# Editing a Nanobody Against a PTS Sugar Transporter Subunit IIA

One glutamate stands out on this target. It sits on a helix among greasy neighbors, and it offers a binder something the rest of the patch mostly does not: a full negative charge to pair with. The target is the PTS sugar transporter subunit IIA from Lactobacillaceae, part of the phosphate relay that bacteria use to take up sugars. The binder is a nanobody, a single antibody domain that makes contact mainly through three loops, CDR1, CDR2 and CDR3.

Everything here, structures and outcomes alike, is computed; nothing has been measured in a laboratory.

Target sequence: MIPILVITHGESASKLVETAEMITGKQDECQTVKFVMGESLDKLKDDIVDHINKFENTSDMLCLADLKGGTPFNVLVELTKKYPKMDIITGVNVPMLMETFIQRTIGISKENLIRKAIDAGHKGIYRYEHVLSKKDDEEF

Starting nanobody: QVQLQESGGGLVQAGGSLRLSCAVSGITSSFYLVYWYRQAPGKQRELVAIIVNEDYTLYADSAKGRFTISRDNTKNTVYLQMDNLKPEDTAVYYCNARANREEYWGQGTQVTVSS

Residues are numbered sequentially along each chain. The glutamate is the target's Glu21. Around it lie Glu18, Met22, Ile23 and Thr24 on the same helix, then Gly25 and Lys26 in a loop. A second helix supplies Met98, Glu99, Ile102, Gln103, Thr105 and Ile106.

In the starting model, the binder's Arg101 in CDR3 forms a salt bridge with Glu21, and its backbone hydrogen-bonds with the same residue. Asn100 makes a backbone hydrogen bond with Met22, and Arg98 lies against Thr24 and Gly25. From CDR1, Phe31 and Leu33 cover Ile23. From CDR2, Tyr56 hydrogen-bonds to Glu99 and Gln103, while Leu58 sits on Ile102 and Gln103. Leu47, in the framework, meets Thr105 and Ile106.

Each variant below is compared with the reference, meaning the best design so far. A variant that beats the reference replaces it.

## E102N

This edit, in CDR3, swaps a negatively charged side chain for a neutral, polar one. By the score the variant is level with the reference, which stays as it was. Glu102 only grazes the target's Gly25, and Asn102 is similarly light on Gly25 and Lys26. Elsewhere, the binder's Tyr35 now rests on Thr105. With so little contact at position 102, the lost charge probably has little to act on.

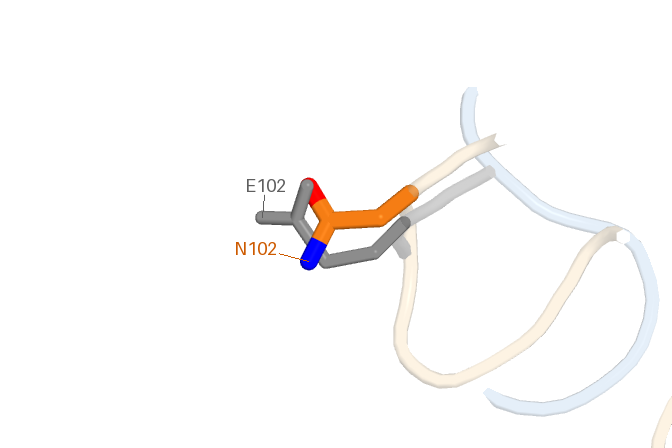
E102N in close-up, with the old side chain in gray and the new one in orange; target residues would be blue, but none is close enough to be drawn. Here and below, any dashes link polar atoms that lie close in one sampled model; the text follows the consensus of the predictions, so the two can differ.

## I50L

Position 50 is in CDR2, and the edit exchanges two greasy side chains of equal size but different branching. The variant is inferior by the score, so Ile50 stays. In the reference, Ile50 lightly touches the target's Ile102 and Thr105. With Leu50 the model gives no reliable placement, so there are no new contacts to read. Since size and greasiness are matched, the likely issue is shape.

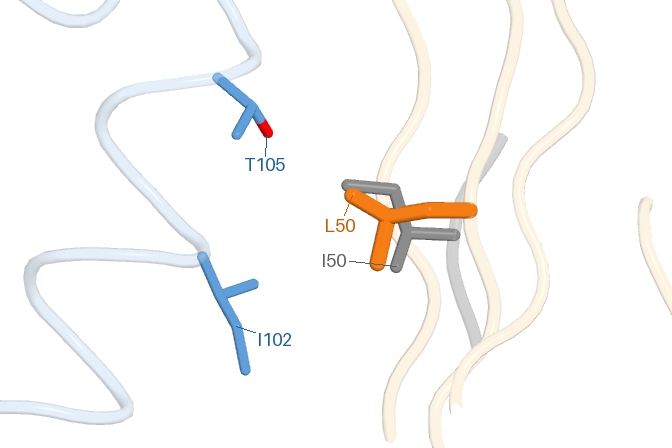
I50L beside the target's Ile102 and Thr105.

## E54D + L58I

Both edits are in CDR2: one shortens an acid, the other moves the branch point of a greasy side chain. Predicted binding is weaker, and the reference is unchanged. Glu54 has no steady contact with the target, whereas Leu58 lies on Ile102 and Gln103. The variant's pose is too uncertain to show what replaces those contacts. The altered shape at position 58 is a plausible cause, but the pair does not separate the two edits.

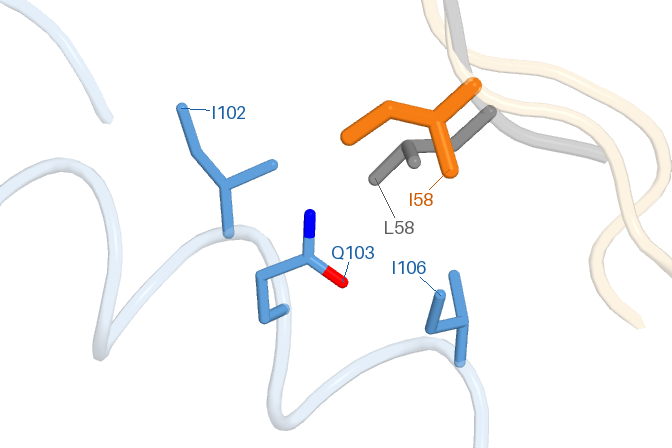
L58I beside the target's Ile102, Gln103 and Ile106.

## Y35R + R98K

Here a CDR1 tyrosine becomes a charged arginine, and a CDR3 arginine becomes lysine, which keeps the positive charge. The variant is far inferior by the score and is not carried forward. In the reference, Tyr35 skims Thr24 and Thr105, while Arg98 rests on Thr24 and Gly25. The model cannot settle on an interface for the variant. A charge at position 35, facing uncharged threonines, may be poorly accommodated, though the change at 98 could also contribute.

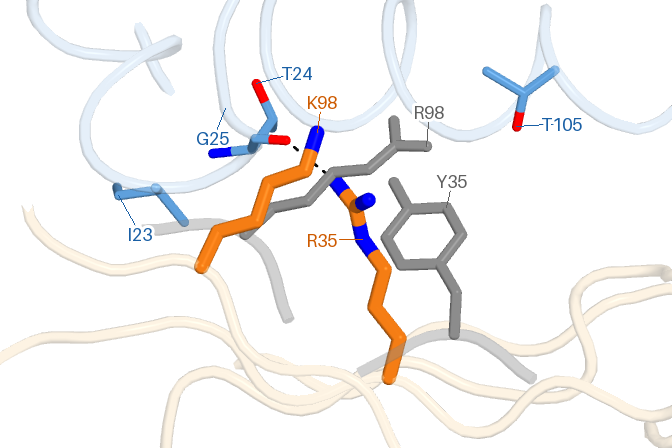
Y35R and R98K beside the target's Ile23, Thr24, Gly25 and Thr105.

## F31I + L58I

This variant places isoleucine at two contact positions, one in CDR1 and one in CDR2. Predicted binding is weaker than for the reference, which holds its place. Phe31 covers the target's Ile23, and Leu58 covers Ile102 and Gln103; neither contact can be confirmed in the variant, whose pose is unreliable. Isoleucine stays greasy but is smaller than phenylalanine, so lost coverage of Ile23 may matter, alongside the change at 58.

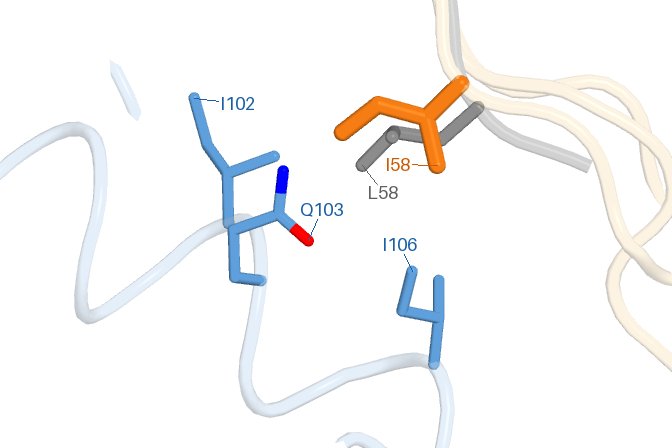
L58I, from the F31I + L58I variant, beside the target's Ile102, Gln103 and Ile106.

## Y35L

Position 35 in CDR1 now goes from an aromatic residue with a hydroxyl to a smaller, purely greasy one. The variant is superior by the score and becomes the new reference. Leu35 itself does little, grazing Thr105 where Tyr35 had touched both Thr24 and Thr105. The changes are nearby: the binder's Ile50 now rests firmly on Thr105, while Arg101 gives up its contact with Met22 but keeps its salt bridge to Glu21. The smaller side chain perhaps gives Ile50 room to settle.

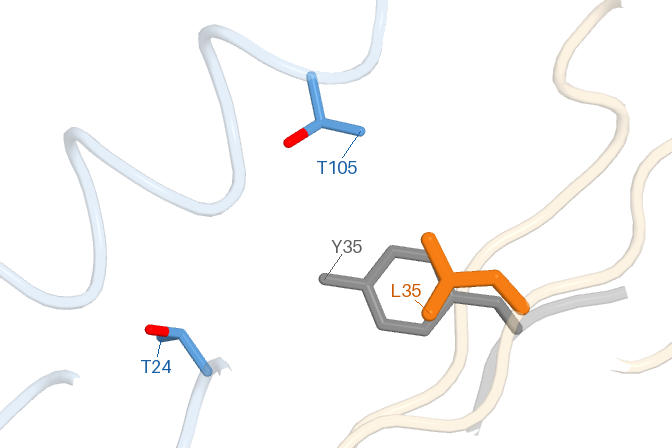
Y35L beside the target's Thr24 and Thr105.

## L35Y + R101M

One edit restores the tyrosine in CDR1; the other replaces the CDR3 arginine with methionine, which is similarly long but uncharged. The variant is far inferior by the score, and the reference keeps Leu35 and Arg101. In that reference, Arg101 forms its salt bridge and backbone hydrogen bond with Glu21, despite a like charge nearby on Lys26. No trustworthy pose emerges for the variant. Methionine cannot form the salt bridge, a likely part of the loss, but Tyr35 changes at the same time.

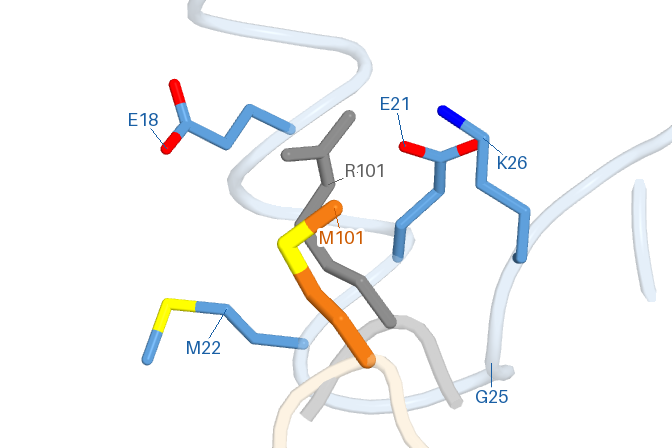
R101M, from the L35Y + R101M variant, beside the target's Glu18, Glu21, Met22, Gly25 and Lys26.

## F31Q + R101M

The same CDR3 edit returns, now joined by a CDR1 change from aromatic to polar. Predicted binding is weaker, and the reference stands. This time the contacts remain readable. Gln31 still lies on Ile23, and Met101 rests on Glu18 and Glu21 while keeping the backbone hydrogen bond with Glu21. What disappears is the salt bridge. That loss is a reasonable explanation, though a polar side chain against greasy Ile23 may also cost something.

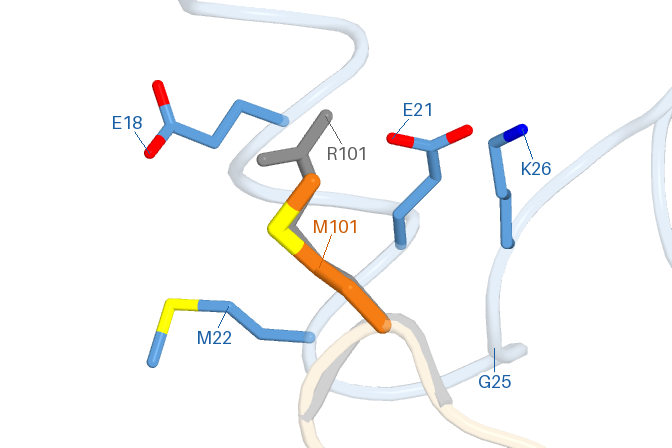
R101M, from the F31Q + R101M variant, beside the target's Glu18, Glu21, Met22, Gly25 and Lys26.

## Y32F + Y56F

Two tyrosines, one in CDR1 and one in CDR2, each lose only their hydroxyl group. The variant is far inferior by the score and is set aside. In the reference, Tyr32 just brushes Ile23, but Tyr56 hydrogen-bonds to Glu99 and Gln103 and also covers Glu99 and Ile102. The variant has no dependable pose. Phenylalanine keeps the ring but cannot make the hydroxyl's hydrogen bonds, so the loss at position 56 is the likelier culprit, although the pair does not prove it.

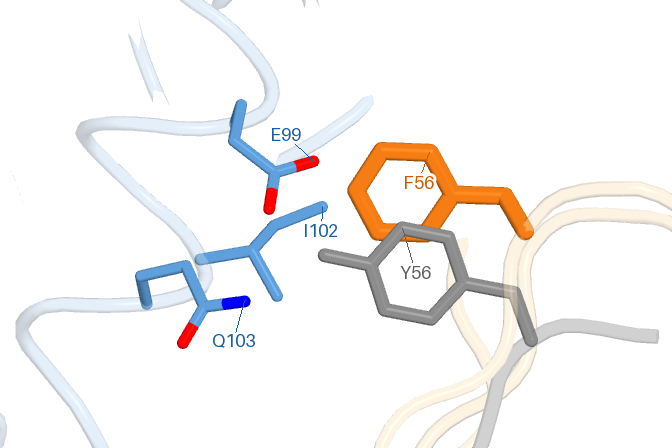
Y56F, from the Y32F + Y56F variant, beside the target's Glu99, Ile102 and Gln103.

## L58I

Now the CDR2 leucine-to-isoleucine edit appears alone. The variant is inferior by the score, and Leu58 remains in the reference. Leu58 there spans Gln103 and Ile106, while Ile58 reaches only Ile106. The two side chains match in size and greasiness, so the different branching probably costs the contact with Gln103. With no companion edit, the predicted loss belongs to this position.

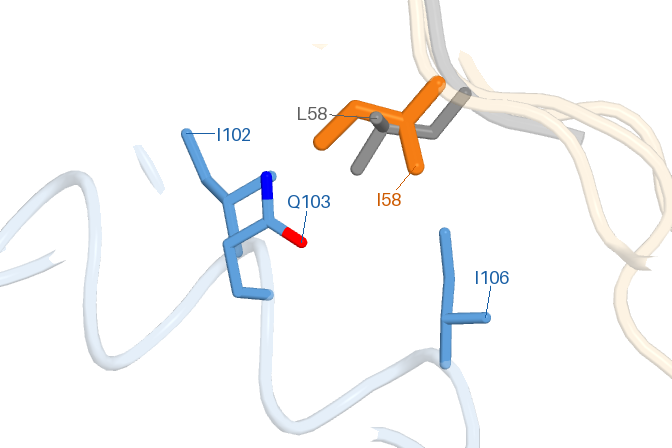
L58I beside the target's Ile102, Gln103 and Ile106.

## V52F

This CDR2 edit replaces a small greasy side chain with a large aromatic one. Predicted binding is stronger, and the variant takes over as the reference. Val52 merely grazes the target's Ile102, whereas Phe52 lies squarely against Ile23. Arg98 loses its contact with Thr24 in the same model, yet the balance is still favorable. The larger greasy surface against Ile23 is the likely reason.

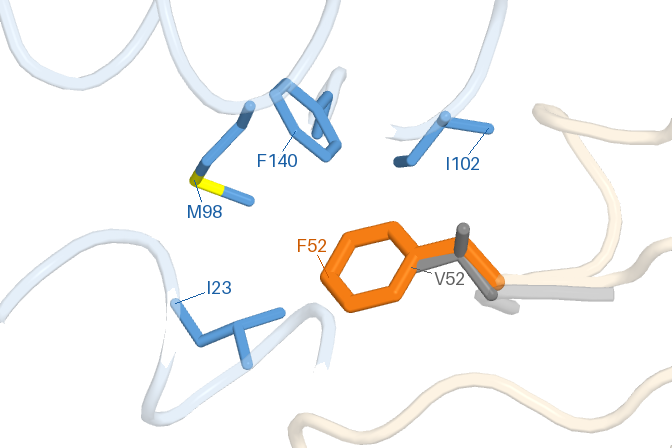
V52F beside the target's Ile23, Met98, Ile102 and Phe140.

## F31M + E102N

In CDR1 a rigid aromatic gives way to a flexible, greasy methionine, and the neutral asparagine returns in CDR3. The variant is superior by the score, and both edits enter the reference. Met31 covers Ile23 just as Phe31 did, and Asn102 touches Gly25 and Lys26 as lightly as Glu102. Leu58 loses its contact with Ile102. The contacts do not explain the gain. E102N made no difference alone in an earlier reference, which hints at Met31, but the two are not separated here.

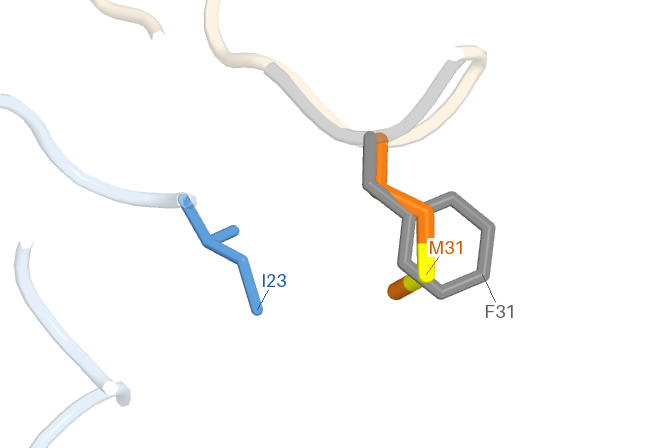
F31M, from the F31M + E102N variant, beside the target's Ile23.

## I50A + L58V

Both edits trim greasy side chains in CDR2. The variant is far inferior by the score, so Ile50 and Leu58 stay. In the reference, Ile50 rests on Ile102 and Thr105, and Leu58 on Gln103 and Ile106. The variant's own pose is not reliable enough to interpret. Smaller side chains offer less greasy surface to this helix, which probably accounts for the drop, with the two contributions left undivided.

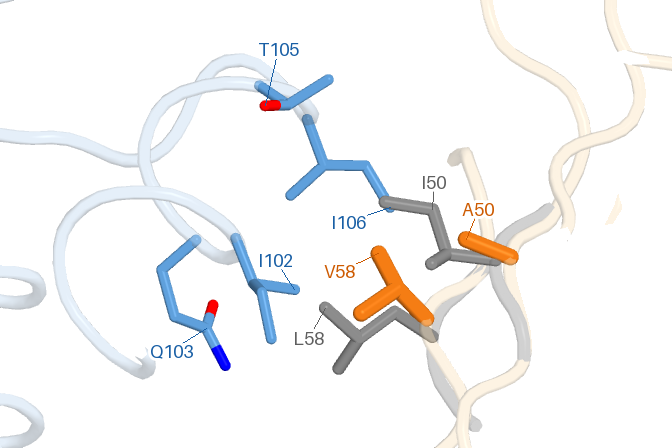
I50A and L58V, laid onto the earlier design's pose, beside the target's Ile102, Gln103, Thr105 and Ile106.

## Y59H

Position 59, also in CDR2, changes from tyrosine to the smaller, more polar histidine. The score puts the variant on a par with the reference, which keeps Tyr59. Both side chains make only a glancing contact with the target's Ile106. So slight a contact likely leaves little to gain or lose.

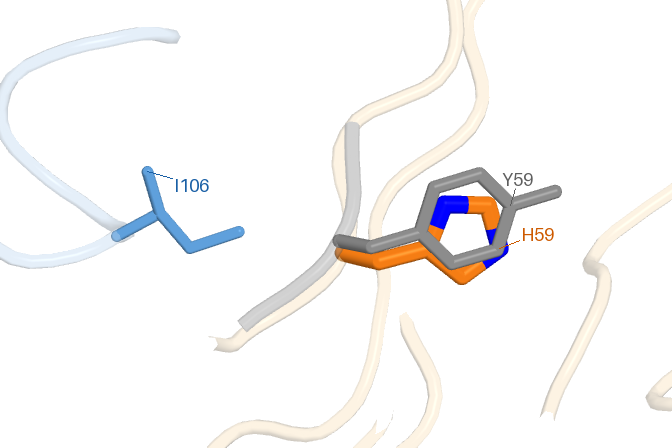
Y59H beside the target's Ile106.

## Y32W + R98E

A CDR1 tyrosine becomes a bulkier tryptophan, and a CDR3 arginine has its charge reversed. The variant is far inferior by the score, and neither edit is kept. Tyr32 brushes Ile23 in the reference, and Arg98 rests on Thr24. The variant yields no pose worth interpreting. A negative charge may sit badly on a site that already has several acids. Charge cannot be the whole story at 98, however, since positively charged Lys98 also featured in a losing pair.

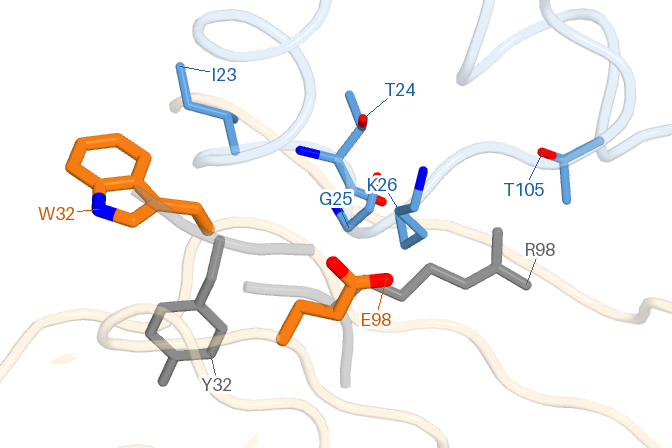
Y32W and R98E, laid onto the earlier design's pose, beside the target's Ile23, Thr24, Gly25, Lys26 and Thr105.

## N53T + E103Q

One edit exchanges small polar residues in CDR2; the other removes a negative charge in CDR3. Predicted binding is stronger, and the variant becomes the reference. Neither position has a steady contact with the target, before or after, so the contacts offer no explanation. Losing a negative charge near an acid-bearing site might help, but that is only a possibility, and the pair does not show which edit matters.

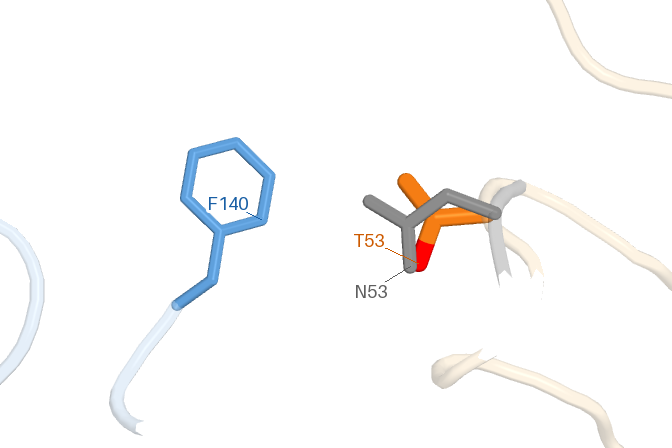
N53T, from the N53T + E103Q variant, beside the target's Phe140.

## R101K + N102R

These neighboring CDR3 edits replace arginine with lysine and put a new positive charge next to it. The variant is inferior by the score, and the reference is retained. Arg101 touches Glu18, Glu21 and Met22, with a salt bridge and a backbone hydrogen bond to Glu21. Lys101 keeps Glu18, Glu21 and the backbone hydrogen bond, and gains another with Lys26, but loses Met22 and the salt bridge. Arg102 still only grazes Gly25 and Lys26. The missing salt bridge is the clearest candidate, though a second positive charge near Lys26 may add to the cost.

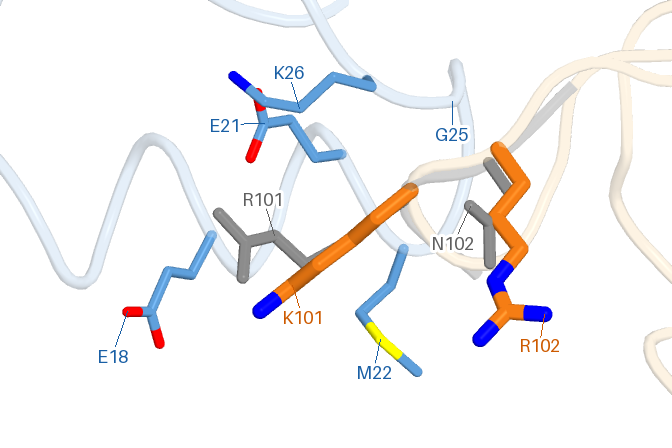
R101K and N102R beside the target's Glu18, Glu21, Met22, Gly25 and Lys26.

## The best design

The overall best is the N53T + E103Q variant, which also carries Y35L, V52F, F31M and E102N. By the score it is far superior to the starting nanobody, and its modelled interface is confident.

Final nanobody: QVQLQESGGGLVQAGGSLRLSCAVSGITSSMYLVLWYRQAPGKQRELVAIIFTEDYTLYADSAKGRFTISRDNTKNTVYLQMDNLKPEDTAVYYCNARANRNQYWGQGTQVTVSS

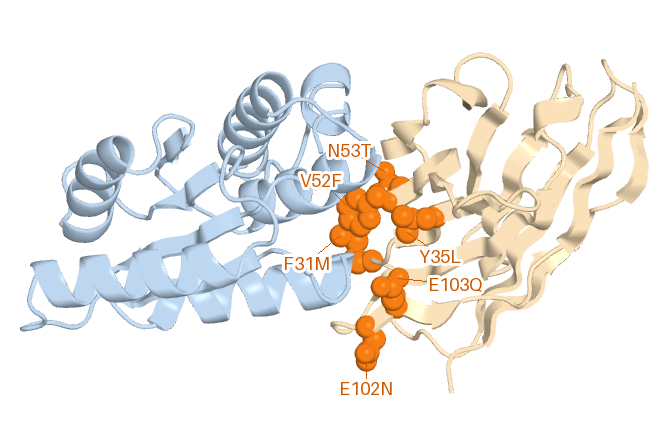
The whole final complex, with the target in pale blue, the nanobody in pale orange and the side chains that differ from the start as orange spheres.

## What this target wants from a binder

The predictions favor a greasy center with a few well-placed polar contacts. Against Ile23, they favor a large greasy side chain at position 52, where phenylalanine beats valine on its own. Methionine at 31 belongs to a winning pair, while isoleucine and glutamine there appear only in losing ones.

Along the second helix, shape matters as well as greasiness. Leucine at 58 is preferred to isoleucine, and isoleucine at 50 to leucine, each shown by a single edit. Trimming both positions together is predicted to be costly. At 35, leucine is favored over tyrosine, and arginine appears only in a badly losing pair.

The polar contacts look worth protecting. Arginine at 101 pairs with Glu21, and every variant that replaces it is predicted to be weaker, although always with a companion edit. Tyrosine at 56, which hydrogen-bonds to Glu99 and Gln103, and arginine at 98, beside Thr24, have similar support with the same caveat. Leu33, Leu47 and Asn100 also contribute contacts, but no edit tests them.

Positions that only graze the target are more forgiving: 59 accepts histidine and 102 accepts asparagine without a predicted penalty. Changes without direct contact can still accompany a gain, as at 53 and 103, for reasons the model does not reveal. The edits to avoid are those that shrink or reshape the greasy contacts at 50 and 58, and, more tentatively, those that give up the charge pairing with Glu21 or the hydrogen bonds of Tyr56.